The target was a HEPN domain-containing protein from Rhizobiaceae, or possibly a single domain of it, and the binder was a helical miniprotein of 82 residues.

Target sequence: MDLAHPDQSAKVRDILALATQYRDAAVKLGEGVSKPNHIPRRLLALHSIELYLNALLLAKGIDQKTICGFEHDLGERTRIAVNAGLVLRSRTAEHLATLSRNREYIVIRYGPVPTAKLSQINRVMATLDEVSKRVRRMLRAT

Starting binder: NEEEIVEMVLEDAENLEELLEDMEALIKQFKMDSSKFESEYKSTLIEMKKKGASLREIKEAAKKLMLEFLKEHKEENKEENQ

Predicted starting complex, target first:
Amino acid sequence: MDLAHPDQSAKVRDILALATQYRDAAVKLGEGVSKPNHIPRRLLALHSIELYLNALLLAKGIDQKTICGFEHDLGERTRIAVNAGLVLRSRTAEHLATLSRNREYIVIRYGPVPTAKLSQINRVMATLDEVSKRVRRMLRAT
Amino acid sequence: NEEEIVEMVLEDAENLEELLEDMEALIKQFKMDSSKFESEYKSTLIEMKKKGASLREIKEAAKKLMLEFLKEHKEENKEENQ
């Protein structure tokens, strides 16, 4: 891990490992079923994205107290991550901003939500796939 | 370093559409002028696919184009700062 603060490399590595566990769980929920569990799958996928972005921000020197202050806002995390060098396709950056604007992370926690008000699950999983790959490559954590 | 980022990002693409999107993302991230990409690089890579080039061949051409573009950009910035 190429970090400016060596004692944080273990924290970054642990957060990346946890993010990967959530990603793998979200992928697994979609396997082998014709009607996957969209709401639980979304929750796992969104939390995985958040953790990948947290790991990157921490590695770039943003302290954990500041990161906690973002709560679950993926758009703010993305803005800072891109300014720190994260390369994302435009459609992915726009999707992350939309997740924040529509507060999708909040509405899925508290009950059934009309799917018309949510991103397509395939878009969520594509965003997760891109974010996970780009964060891992930028940090060379694996 | 920026050259490693170019190589790593462009390797991830699974088709031409993704490759072009990733090139555009790199141009934006490095704050390079997109006009040469839009006018020359896209058509070059699309023509390669029309002529039957494999994804591997197209990726290698894209990496070469982007690395040349990055080198040009760094030289222009260096001259402007003097």
């Amino acid at each position: 891990m190429d970090l400016a603060h060596p004692d944080q490399s273990a924290k970054v590595r642990d957060i990346l490992a946890l993010a990967t566990q959530y990603r793998d769980a979200a992928v697994k929920l979609g396997e082998g079923v014709s009607k996957p569990n969209h709401i639980p799958r979304r929750l796992l996928a969104l939390h995985s994205i958040e953790l990948y972005l947290n790991a990157l921000l921490l590695a770039k020197g943003i302290d954990q107290k500041t990161i906690c202050g973002f709560e679950h806002d993926l758009g703010e995390r993305t803005r800072i991550a891109v300014n720190a060098g994260l390369v994302l396709r435009s459609r992915t950056a726009e999707h992350l901003a939309t997740l924040s604007r529509n507060r999708e992370y909040i509405v899925i926690r508290y009950g059934p939500v009309p799917t018309a008000k949510l991103s397509q699950i395939n878009r969520v999983m594509a965003t997760l796939d891109e974010v996970s790959k780009r964060v891992r490559r930028m940090l060379r954590a694996t | 370093n920026e050259e490693e980022i170019v190589e790593m990002v462009l390797e991830d693409a699974e088709n031409l559409e993704e490759l072009l999107e990733d090139m555009e993302a790199l141009i934006k991230q490095f704050k390079m002028d997109s006009s040469k990409f839009e006018s020359e690089y896209k058509s070059t890579l699309i023509e390669m696919k029309k002529k039957g080039a494999s994804l591997r061949e197209i990726k290698e051409a894209a990496k070469k184009l982007m690395l040349e573009f990055l080198k040009e950009h760094k030289e222009e910035n260096k001259e402007e700062n003097q």

The site combined helical target residues (S90, R91, K133, R134 and R137) with loop residues (G85, V87, L88, R89 and R140). All structures were predicted, and every binding outcome was computed from them rather than measured.

## Trial 1: M8E+E14K

The complex bearing M8E+E14K was predicted to be tighter than the starting one. M8, in the binder's first helix, had rested against target R137. Glutamate kept that contact and added a backbone hydrogen bond to R137 and a salt bridge to target R140. Loop position 14 merely grazed the target, at K133 before and D129 after. The new charge pairing was the likelier cause, though neither swap was tested alone. The variant became the current lead.

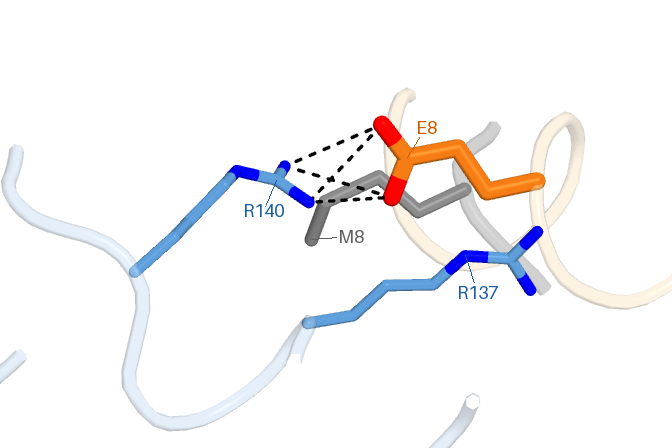
M8E beside target R137 and R140, with the old side chain gray, the new one orange and target residues blue. In every panel, a dashed line is a polar contact in that particular model; the text goes by what most predictions agree on, which may be fewer bonds.

## Trial 2: E18D+Q29H

Against the current lead, E18D+Q29H won on predicted binding. In the binder's second helix, the shorter D18 kept the salt bridge to target R89 and added one to R91, which may explain the gain. H29 still lay against target G85 and V87, but lacked the glutamine's hydrogen bond to the V82 backbone. Both swaps were carried forward.

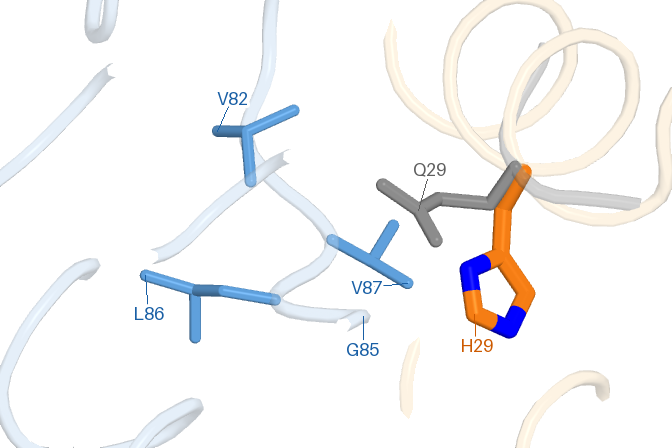
Q29H with target V82, G85, L86 and V87.

## Trial 3: D12E+A25Y

D12E+A25Y was predicted to weaken binding severely. Binder D12 had bridged target R134 and R137, while the small A25 sat just within reach of target V87, L88 and R89. The variant could not be placed reliably, so its contacts were unknown. A longer acid may have misaligned the bridges, or tyrosine may have crowded the target loop.

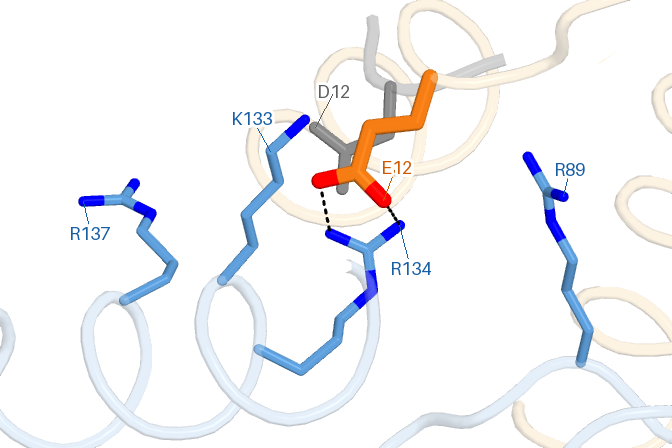
D12E with target R89, K133, R134 and R137.

## Trial 4: K14R+D22L

In the K14R+D22L variant, modelled recognition of the target was much poorer. Binder D22, in the second helix, had formed salt bridges with target R89 and R134, and leucine retained only packing against R89. R14 also brought a positive charge close to that arginine. Lost attraction and added repulsion could both have contributed.

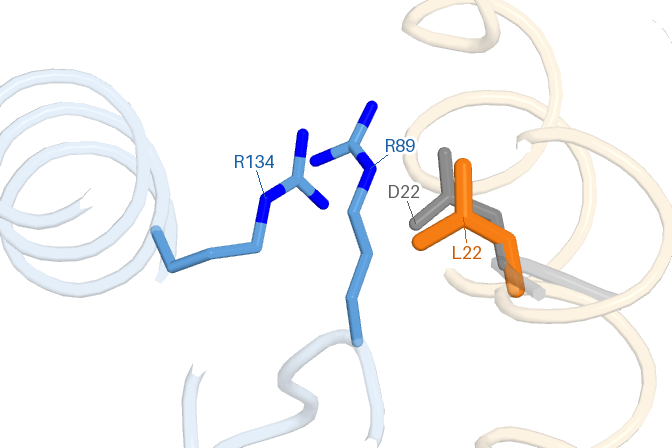
D22L with target R89 and R134.

## Trial 5: I5M+E21W

Introducing I5M+E21W brought a decline in predicted binding. Binder E21 had made a hydrogen bond to target S90 and a salt bridge to R91. Tryptophan lay across R89, S90 and R91 but kept neither bond. Binder E17 and E24 took up similar roles, apparently without fully compensating. Position 5, previously clear of the target, only brushed its V87.

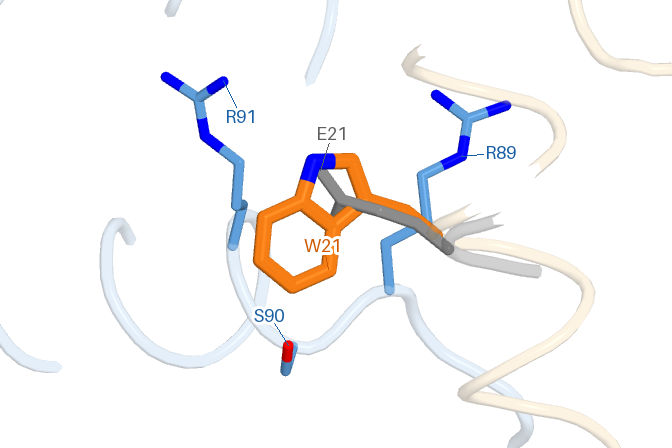
E21W with target R89, S90 and R91.

## Trial 6: E8Q+A13Y

The complex bearing E8Q+A13Y was expected to be far looser than with the current lead. Glutamine resembles glutamate but lacks its charge, and Q8 lost both the salt bridge to target R140 and the backbone bond to R137. In the binder's loop, Y13 gave up alanine's faint contact with target R89. Binder E11 and E21 found new salt bridges, but V9 and D12 lost their hold on target R134, suggesting wider disruption along the first helix.

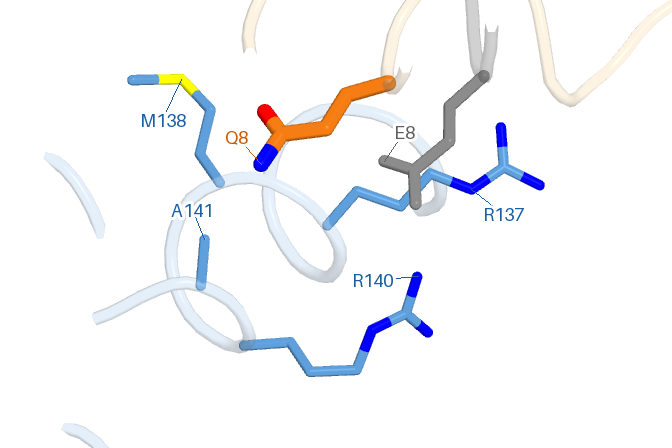
E8Q with target R137, M138, R140 and A141.

## Trial 7: D12Y+D22E

Against the current lead, D12Y+D22E lost heavily on predicted binding. Y12 traded the salt bridges with target R134 and R137 for a hydrogen bond to D129 and packing against K133. Binder E8 gained a salt bridge to R137 but lost its backbone bond there. Because E22 preserved the bridges to target R89 and R134, the missing acid at position 12 was the more plausible cause.

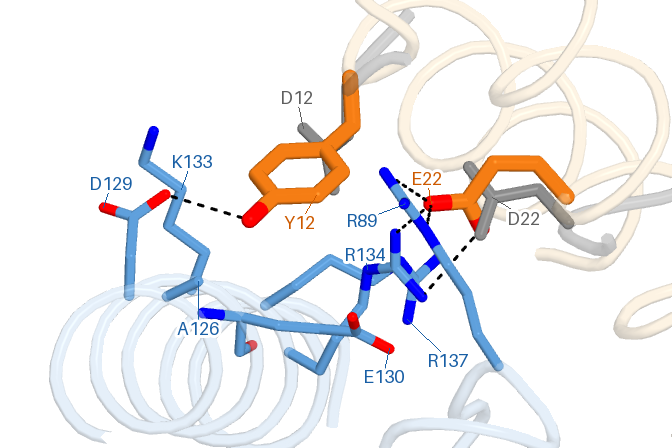
D12Y+D22E with target residues including R89, D129, K133, R134 and R137.

## Trial 8: D18E+E21K+D22E+L26V

D18E+E21K+D22E+L26V was predicted to weaken binding sharply. No dependable binding geometry emerged. All the swaps lay in the second helix, where they lengthened the acids facing target R89, shortened the leucine against V87 and reversed the charge beside R91. Repulsion between binder K21 and the target's arginines was a reasonable but unproven explanation.

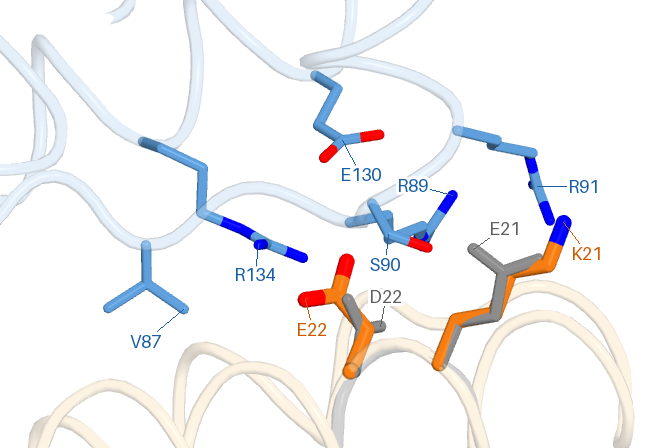
D22E+E21K laid onto the current lead's pose, near target R89, S90, R91 and R134.

## Trial 9: V9Y+A13E+E21Y+H29R

In the V9Y+A13E+E21Y+H29R variant, predicted recognition was far poorer. Its position on the target was uncertain. Tyrosines replaced the compact valine against target V87 and R134 and the acid paired with R91, while arginine replaced the histidine beside G85. Crowding and a less favorable charge were both possible, and the role of A13E, near target R89, could not be separated.

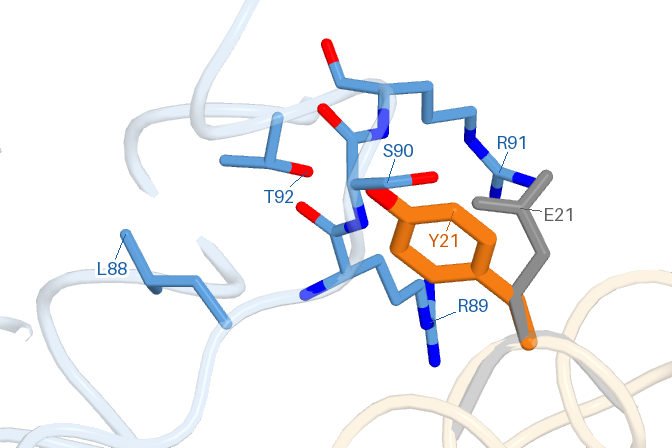
E21Y laid onto the current lead's pose, beside target L88 to T92.

## Trial 10: I5A+E8Y+D18S+E21L

Introducing I5A+E8Y+D18S+E21L produced a steep fall in computed binding. Again the model settled on no trustworthy arrangement. Binder I5 had made no lasting contact, but the other swaps removed acids that had paired with target R140, R89 and R91. Neutral replacements presumably left too little attraction to this basic surface.

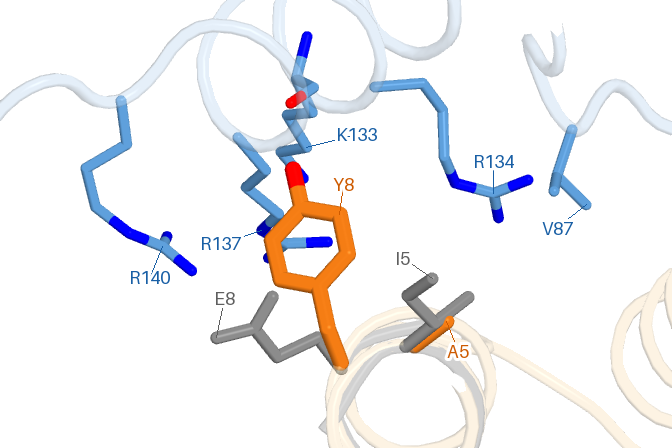
E8Y+I5A laid onto the current lead's pose, with target V87, K133, R134, R137 and R140.

## Trial 11: D12S+D22Y+A25I+H29Y

The complex bearing D12S+D22Y+A25I+H29Y was modelled as much looser than with the current lead. The binder adopted a different pose, with I25 against target Q21, Y22 and L44, and Y29 against target Y22, L43, H47 and R109. Binder S12 and Y22 met target L29 and A25, respectively. Removing the aspartates that had held target R134 may have released the original site, and the new packing did not appear to make up for it.

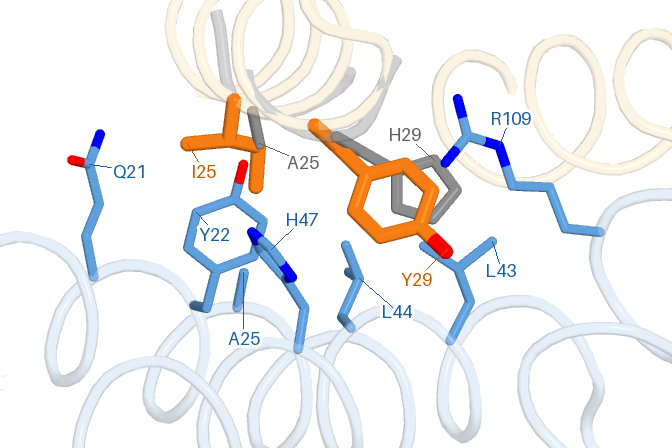
H29Y+A25I, with the old binder laid onto the new pose, near target Y22, L43, L44, H47 and R109.

## Trial 12: E4Q+V9I+L20E+K63F

Against the current lead, E4Q+V9I+L20E+K63F came out ahead on predicted binding. I9 kept valine's contacts with target V87 and R134, and its extra carbon may have filled that space better. Q4 came marginally within reach of target R140, while positions 20 and 63 stayed out of contact. Binder D12 gained a backbone hydrogen bond to target R89, and D22 no longer sat near the like-charged target E130. No single swap could be credited, and all were carried forward.

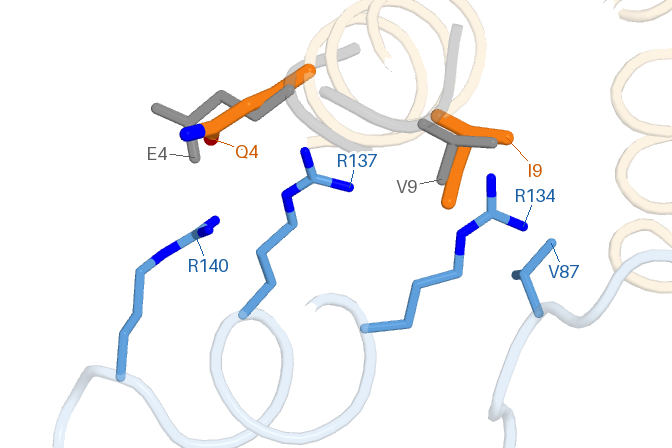
V9I+E4Q with target V87, R134, R137 and R140.

## Trial 13: D22G+E24L

D22G+E24L was predicted to weaken binding greatly. Glycine abolished the salt bridges from position 22 to target R89 and R134, and L24 lost glutamate's light contact with target S90. Binder I9 and D18 gained backbone bonds to R89, but D12, E21 and H29 each lost a hydrogen bond. As with D22L, the missing charge was a likely cause, and glycine may also have destabilized the helix.

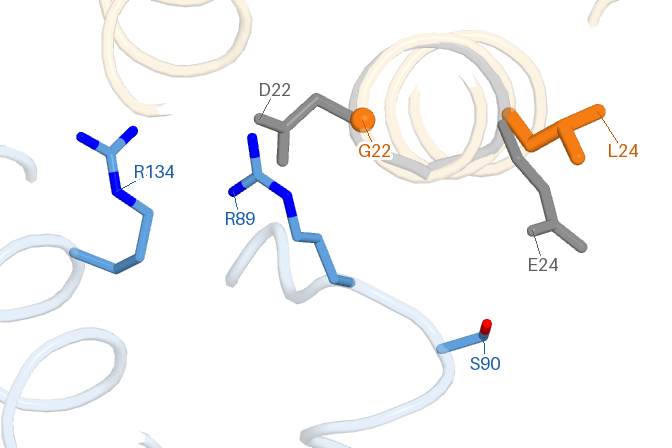
D22G+E24L with target R89, S90 and R134.

## Trial 14: S35E+E75K

In the S35E+E75K variant, predicted recognition was essentially intact. These positions, in the binder's third and fourth helices, had no persistent contact with the target before or after, so their charges probably mattered little. The current lead was retained.

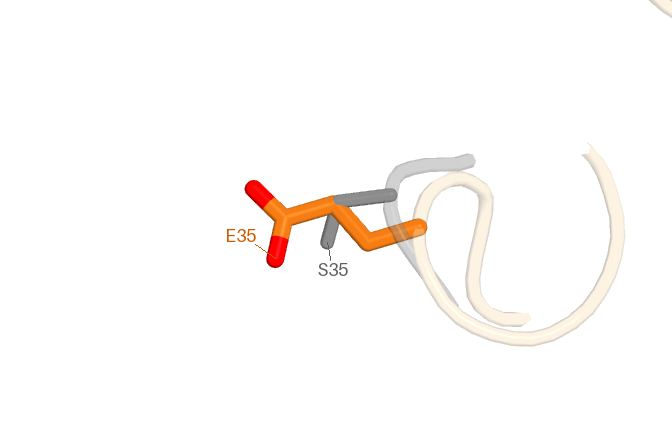
S35E, with no target residue close enough to draw.

## Trial 15: E11D+L65I

Introducing E11D+L65I gave no appreciable shift in predicted binding. Both swaps were conservative, and neither position engaged the target in either form, although position 11 neighbored binder D12 in the first helix. The swaps were not kept.

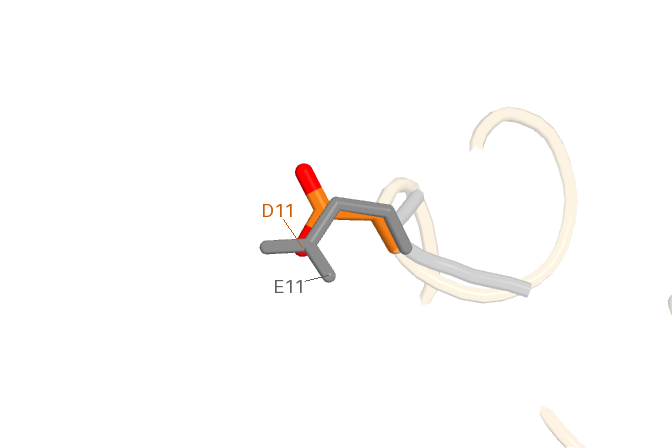
E11D, with no target residue within drawing range.

## Trial 16: T44V+L45F

The complex bearing T44V+L45F was predicted to be about as tight as with the current lead. Both positions lay in the binder's third helix and remained clear of the target, which probably explains why the added hydrophobicity made little difference. The current lead stood.

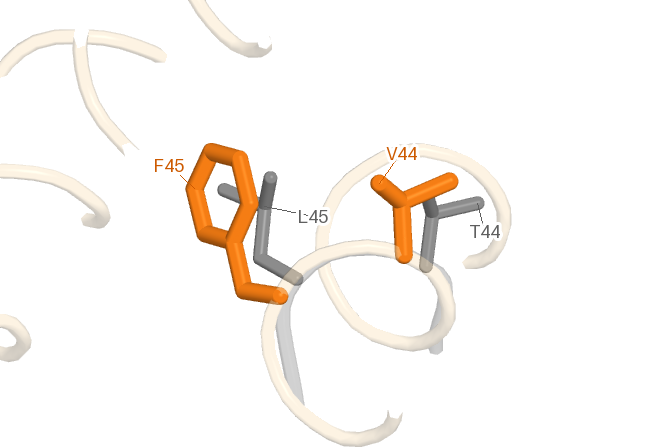
T44V+L45F, with no target residue near enough to show.

## The resulting design and the target's preferences

The best design came from trial 12 and carried E4Q+M8E+V9I+E14K+E18D+L20E+Q29H+K63F. It had a confidently modelled interface and was predicted to bind far better than the starting binder.

Final binder: NEEQIVEEILEDAKNLEDLEEDMEALIKHFKMDSSKFESEYKSTLIEMKKKGASLREIKEAAFKLMLEFLKEHKEENKEENQ

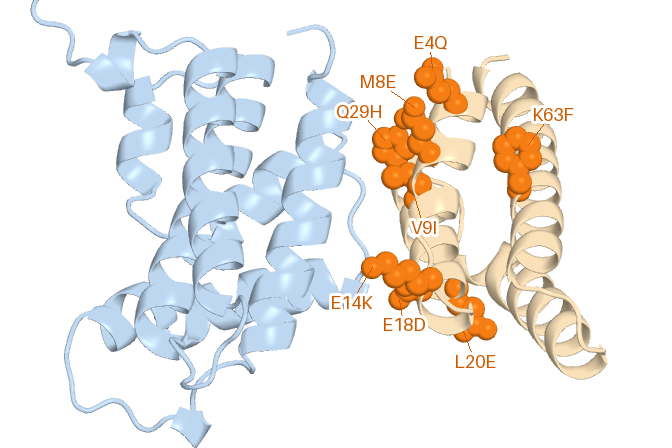
The final complex, with the target pale blue, the binder pale orange and side chains that differ from the start as orange spheres.

The predictions favored a binder whose first two helices presented acids to the target's arginines. In the first helix, E8 paired with target R140, and D12 with R134 and R137. In the second, D18 paired with target R89 and R91, E21 with R91 while hydrogen-bonding to S90, and D22 with R89 and R134. Beside this charged network, the favored design placed a medium-sized aliphatic residue, I9, against target V87 and R134, and H29 against G85 and V87.

The predictions argued against neutral, aromatic or basic replacements for those acids, since every variant containing one fared worse, even when it gained contacts elsewhere. Variants that lengthened D12 or D22, enlarged A25 or put arginine at position 14 also lost, though these lessons were tentative because swaps never came singly. The changes tried at positions clear of the interface, namely 11, 35, 44, 45, 65 and 75, were tolerated but offered no predicted gain.